# Designing a nanobody against a TfoX-domain protein

The target is a TfoX N-terminal domain-containing protein from *Cellulomonas cellasea*, and the binder is a nanobody. All structures and binding effects described here come from computational prediction, not from experiments.

Target sequence: MTTVAQLRKAALDLPEVEEGTHFGMVSFSIRGRGFAAVTEDGAVQLHMDDQDAELGLAAHPTAERLVRMGRPIGIRVPLADVGGQALNGLVHAAWRSRAPKRLAERAD

Starting nanobody: QVQLQESGGGLVQPGGSLRLSCAASGDISRILYMGWYRQSPGKQRELVATIFGIGTTIHVYSVKGRFTISRENAKNAWYLQMNSLKPEDTGVYYCHARFYSGGNSWGQGTQVTVSS

Here is the predicted structure of the unmutated complex.
Amino acid sequence: MTTVAQLRKAALDLPEVEEGTHFGMVSFSIRGRGFAAVTEDGAVQLHMDDQDAELGLAAHPTAERLVRMGRPIGIRVPLADVGGQALNGLVHAAWRSRAPKRLAERAD
Amino acid sequence: QVQLQESGGGLVQPGGSLRLSCAASGDISRILYMGWYRQSPGKQRELVATIFGIGTTIHVYSVKGRFTISRENAKNAWYLQMNSLKPEDTGVYYCHARFYSGGNSWGQGTQVTVSS
């Protein structure tokens, strides 16, 4: 709840983010493209380009690479294992991976 | 555009220490993460250490416990303290910044040579 609330704040503070739900799971998207979702077991799944994903995996030992149809798409990390401030950086990287380039450049 | 300038490289004996500095030409508050890479002759550039804008640090396994990355926001700079240097640490060290926008900036590199 506090951790999910921090995720929600981090995501909704970013431009054009929409919150959704699916079977009670919180998700966030930018222009219809999902970049963050909470799983039932209390992890967050984050879309990231490979450069950012590698650093996220190195920074968080319990994080796992997400693969979809044989392709790496990002990371999965238990919310309990991510400090609130580290979460902000990861969420921003996830949003950027799905945001239009022009919009991502302005978010600086 | 943010430009990066390394300093502090040089020749040192095994077991010695060096401190690398990276000075940025602009505001580093918009950097998602910043760090150091190195390139040995005949090899690809590889990560050494990274610090996120929020303070979380990463060190690659071969330097963990010997190198420490830090930053100084007031000076728009970050540092790599290198202790207990080994010949395998020899290479050109590059500072690096990854922006929230997805852009990258690289320094020109500074040579570190560790030899007996």

Numbering runs sequentially along each chain and follows no antibody scheme.

The starting design, our first baseline, sits against a largely helical surface. In CDR1, Arg30 hydrogen-bonds to the backbone of target Asp108, Leu32 rests on target Gly89 and Ala93, and Tyr33 hydrogen-bonds to target Asp52. Tyr33 also joins CDR2 residues Thr50 and Phe52 around target Leu55. In CDR3, Arg98 forms salt bridges with target Asp49 and Asp52, Arg98 and Asn104 hydrogen-bond to target Gln51, and Tyr100 lies against target His92.

## Arg30→His, Phe52→Asp and Tyr100→Gly

This design comes out behind in the prediction, with no reliable pose. It shortens the side chain reaching target Asp108, puts a charge where a ring covered target Leu55, and removes the ring against target His92. Any of these could be responsible.

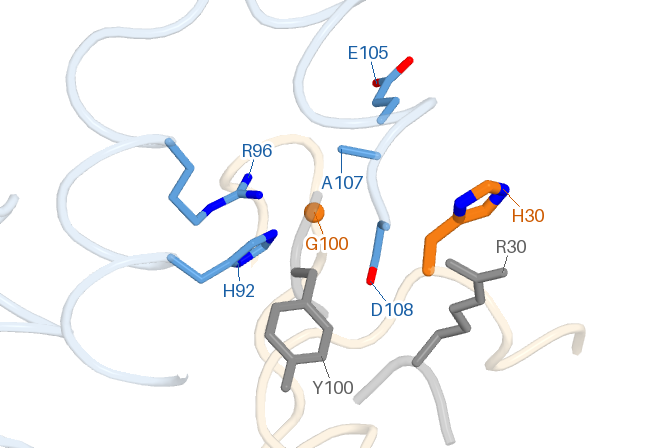
Tyr100→Gly and Arg30→His with target His92, Glu105 and Asp108; in close-ups, old side chains are gray, new ones orange and target residues blue. Dashes in these pictures mark polar contacts in a single prediction; the text counts only contacts that most of the models share.

## Ile58→Tyr, Phe99→Met and Ser101→Ala

Predicted binding is weaker, and the pose is uncertain. Binder Ile58 had packed against target Ala59, while Phe99 only grazed the target. Alanine lacks the hydroxyl of Ser101, which hydrogen-bonded to target Asp108, but the three effects cannot be separated.

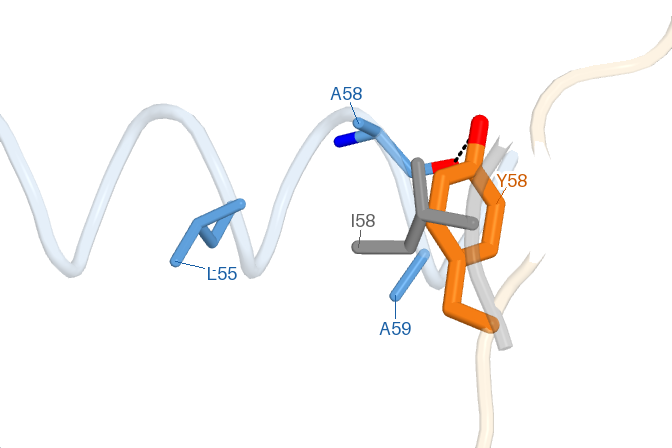
Ile58→Tyr with target Leu55, Ala58 and Ala59.

## Phe52→Trp

Predicted affinity is essentially unchanged, so the baseline stays. The larger CDR2 ring keeps target Leu55 and also reaches target Gly56, Gly89 and Leu90. There seems to be room here, but extra contact brings no clear benefit.

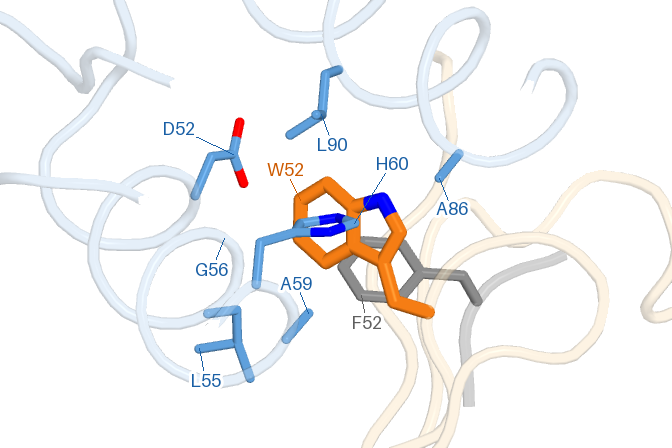
Phe52→Trp with target Leu55, Gly56 and Leu90.

## Thr56→Ala

The modelled interaction gets much stronger, and this design becomes the baseline. Threonine in CDR2 only brushed target Ala86, whereas alanine packs against target Gln85. Binder Tyr100 also gains a hydrogen bond to target His92. The smaller side chain may let the nanobody settle more snugly.

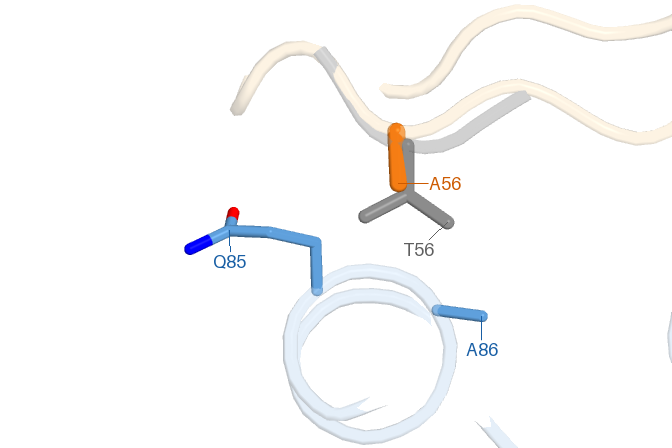
Thr56→Ala with target Gln85 and Ala86, the old binder superimposed on the new pose.

## Tyr33→Phe, Arg98→Tyr and Asn104→Arg

Predicted affinity falls sharply, and no dependable pose emerges. The mutations remove the hydroxyl that bonded to target Asp52, the charge that paired with target Asp49 and Asp52, and an amide that bonded to target Gln51. Disrupting this polar network is a likely cause.

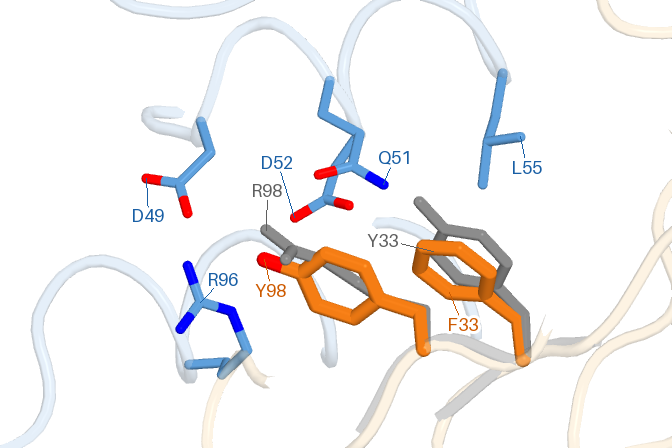
Arg98→Tyr and Tyr33→Phe with target Asp49, Gln51, Asp52 and Leu55, the variant superimposed on the earlier pose.

## Tyr33→Arg

This design is inferior by the score. Arginine turns the hydrogen bond with target Asp52 into a salt bridge and still touches target Leu55. However, tyrosine's packing against that aspartate is lost, as is a hydrogen bond from binder His96 to target Gln51. A new charge pair need not repay what it displaces.

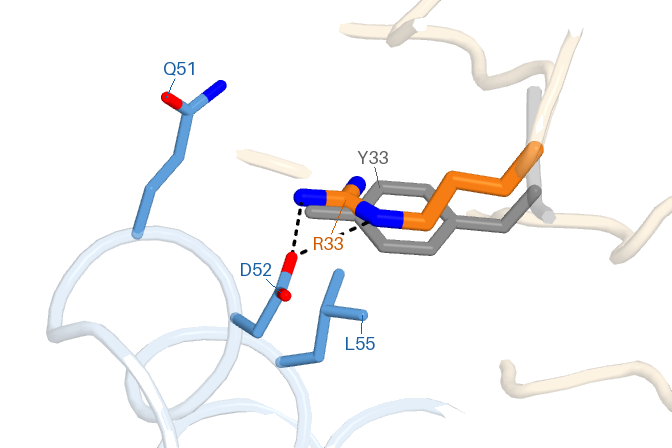
Tyr33→Arg with target Gln51, Asp52 and Leu55.

## Ile54→Asp, Ala56→Thr and Tyr100→Phe

Predicted binding is far weaker, with no trustworthy pose. A charge replaces the CDR2 isoleucine that packed against target Asn88 and His92, the earlier threonine returns, and Tyr100 loses the hydroxyl available to bond with target His92. Each could contribute.

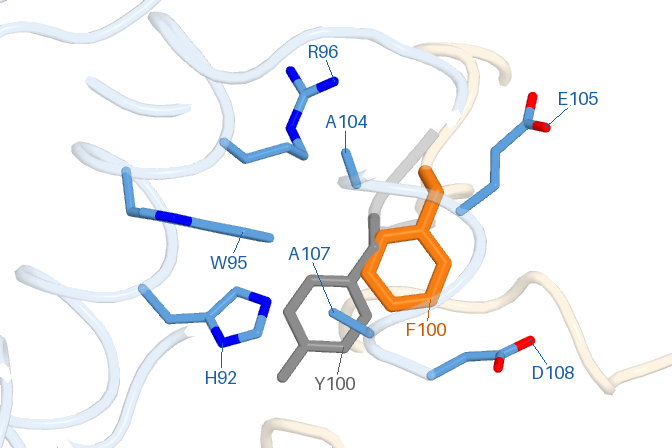
Tyr100→Phe with target His92, Trp95 and Arg96.

## Phe99→Asn

The modelled interaction gets weaker. Phenylalanine only skimmed target Arg96, and asparagine makes no lasting contact. Elsewhere, binder Arg30 gains a salt bridge to target Glu105, but Leu32 loses target His92 and Ala93, and Tyr100 loses its bond to target His92. The ring may help by holding neighboring loops in place.

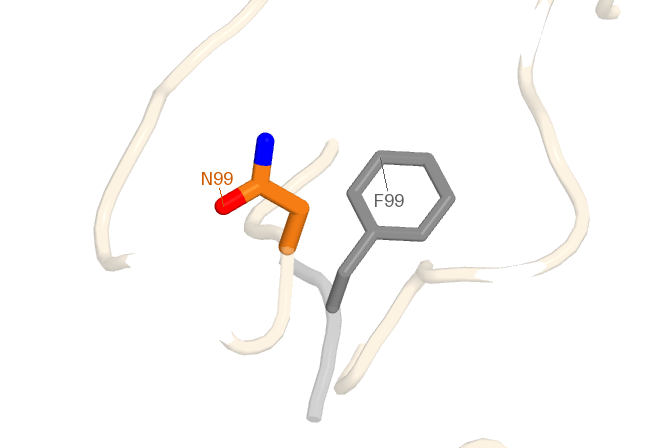
Phe99→Asn, with no target residue close enough to draw.

## Arg98→His

This design comes out far behind in the prediction and has no reliable pose. Arginine bridged target Asp49 and Asp52 and bonded to target Gln51, despite the like charge of target Arg96 nearby. Histidine is shorter and mostly neutral, so this single mutation suggests that reach and positive charge matter here.

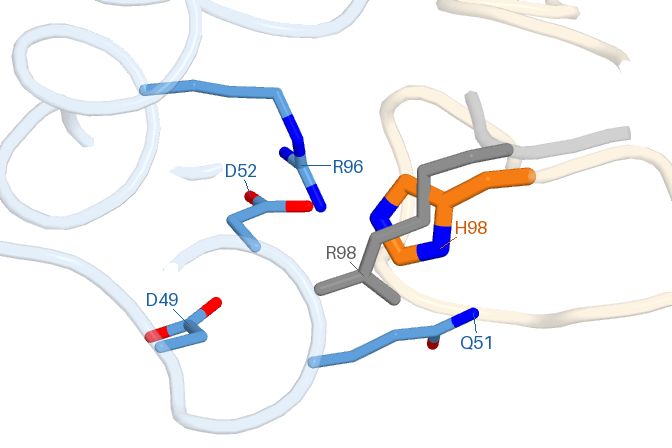
Arg98→His with target Asp49, Gln51, Asp52 and Arg96.

## Ile54→His

Predicted affinity falls steeply. Isoleucine packed against target Asn88 and His92, but histidine keeps no steady contact, and binder Tyr100 loses its bond to target His92. An aliphatic side chain appears to suit this spot better than a polar one.

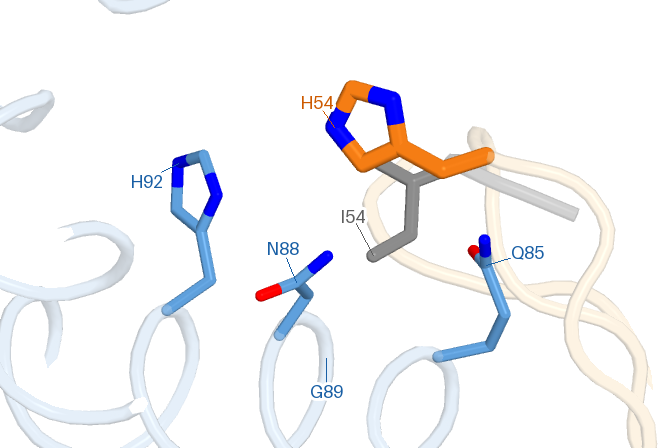
Ile54→His with target Gln85, Asn88, Gly89 and His92.

## Tyr33→Ala, Arg98→Leu and Tyr100→Phe

The design is much inferior by the score, and its pose is unresolved. The new side chains cannot form the earlier polar bonds to target Asp49, Gln51, Asp52 and His92. Losing Arg98 might be enough, though this combination cannot show it.

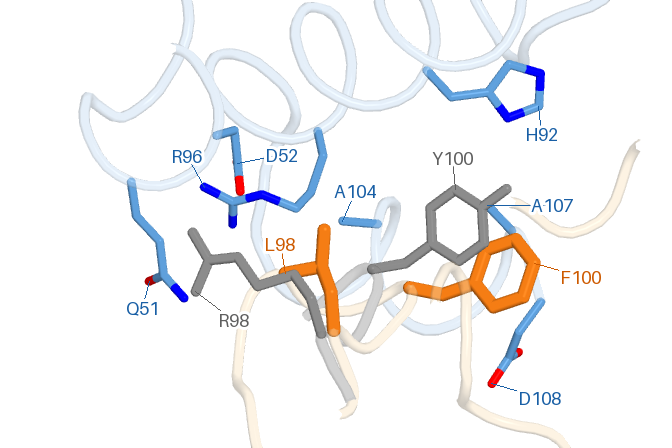
Tyr100→Phe and Arg98→Leu with target Gln51, Asp52, His92 and Arg96, the variant superimposed on the earlier pose.

## Gly53→Ser

Predicted binding is stronger, and Ser53 joins Ala56 in the baseline. Glycine made no steady contact, and serine only grazes target His92. Binder Ala56 gains packing against target Asn88, while Leu32 loses target Ala93. Serine may steady CDR2, since its own contact explains little.

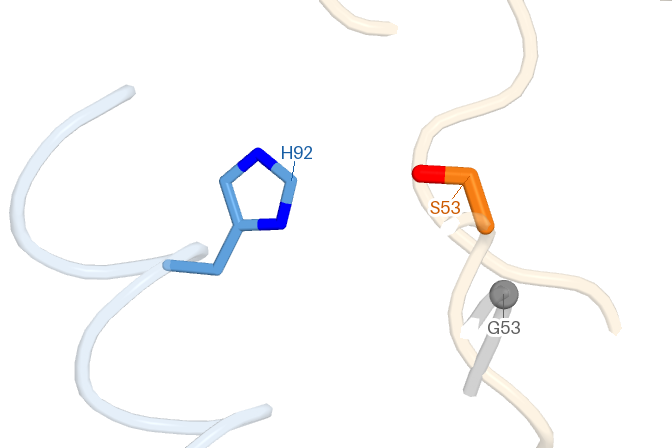
Gly53→Ser with target His92.

## Met34→Ala

The design comes out about level in the prediction, and methionine stays. Neither side chain at this CDR1 position makes lasting contact with the target, which fits the lack of change.

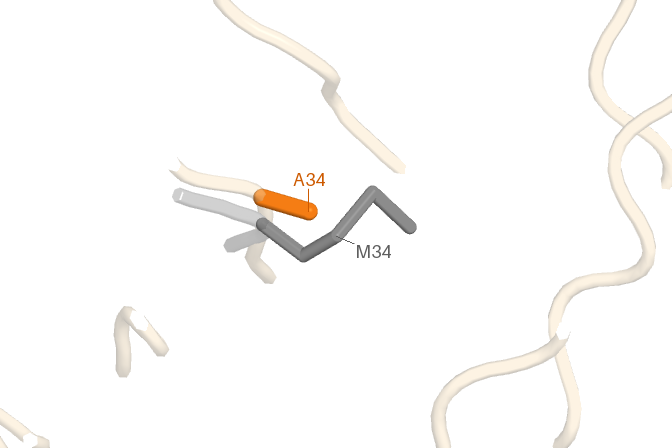
Met34→Ala, with no target residue near enough to show.

## Thr50→Leu

Predicted affinity falls. Leucine touches target Leu55 just as threonine did, but binder Phe52 loses its contact there. The bulkier side chain may crowd out its neighbor.

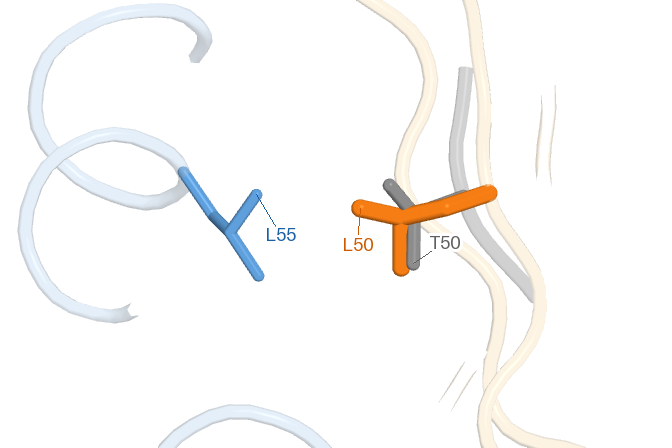
Thr50→Leu with target Leu55.

## Phe52→Tyr

The modelled interaction gets much weaker. The ring keeps target Leu55 but loses target Gly89. Binder Leu32 and Ile58 gain contacts, while Tyr33, Leu47 and Ile54 lose packing against target Asp52, Ala58 and His92, respectively. Since tryptophan was tolerated on an earlier baseline, the likelier problem is a hydroxyl in a nonpolar site, rather than size.

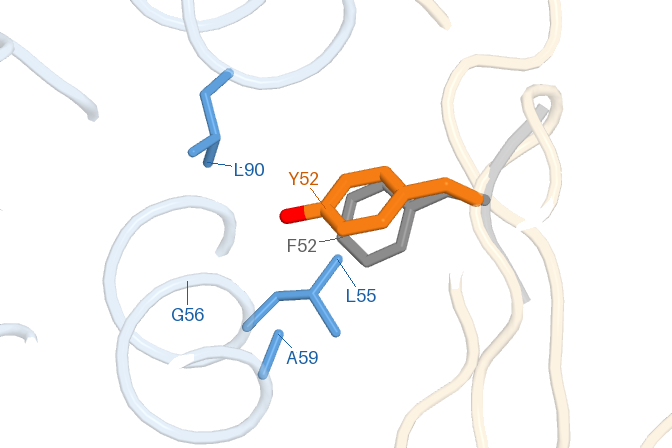
Phe52→Tyr with target Leu55, Gly56, Ala59 and Leu90, the old binder superimposed on the new pose.

## Leu32→Phe, Tyr33→Arg and Gly103→Ala

This design comes out ahead in the prediction, and all three mutations are kept. Leucine touched only target His92, whereas phenylalanine also covers target Ala93 and Arg96. Arg33 again forms a salt bridge with target Asp52 and touches target Leu55. Binder position 103 makes no steady contact before or after. Because Tyr33→Arg alone was unfavorable earlier, the broader packing of Phe32 is a plausible explanation, but no design isolates it.

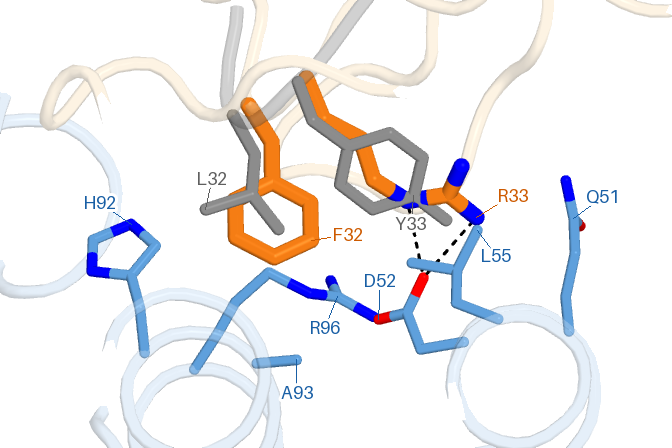
Leu32→Phe and Tyr33→Arg with target Asp52, Leu55, His92, Ala93 and Arg96.

## The final design

The best design overall carries Leu32→Phe, Tyr33→Arg, Gly53→Ser, Thr56→Ala and Gly103→Ala. It is far superior to the start by the score, and its interface is predicted with confidence.

Final nanobody: QVQLQESGGGLVQPGGSLRLSCAASGDISRIFRMGWYRQSPGKQRELVATIFSIGATIHVYSVKGRFTISRENAKNAWYLQMNSLKPEDTGVYYCHARFYSGANSWGQGTQVTVSS

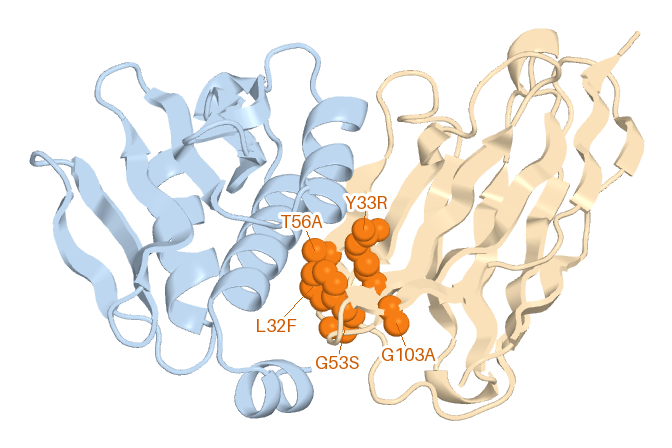
The final complex, with the target pale blue, the binder pale orange and side chains that differ from the start as orange spheres.

## What this target wants

At target Asp49, Gln51 and Asp52, the predictions favor a long, positively charged side chain at binder position 98. Every design that replaces this arginine fares much worse. Binder position 33 bonds to the same patch through tyrosine or arginine, with arginine coming out ahead only alongside other mutations.

Around target Leu55, they favor phenylalanine or tryptophan at binder position 52, next to a compact Thr50. Along the target helix from Gln85 to Arg96, they favor an aliphatic Ile54, a small Ala56 and serine over glycine at binder position 53. Binder Phe32 and Tyr100 supply aromatic packing there, and Tyr100 hydrogen-bonds to target His92, although neither is tested alone.

The predictions argue against tyrosine at binder position 52, histidine at 54, leucine at 50 and asparagine at 99. Each comes with lost contacts elsewhere, so judge a mutation by its effect on the whole interface.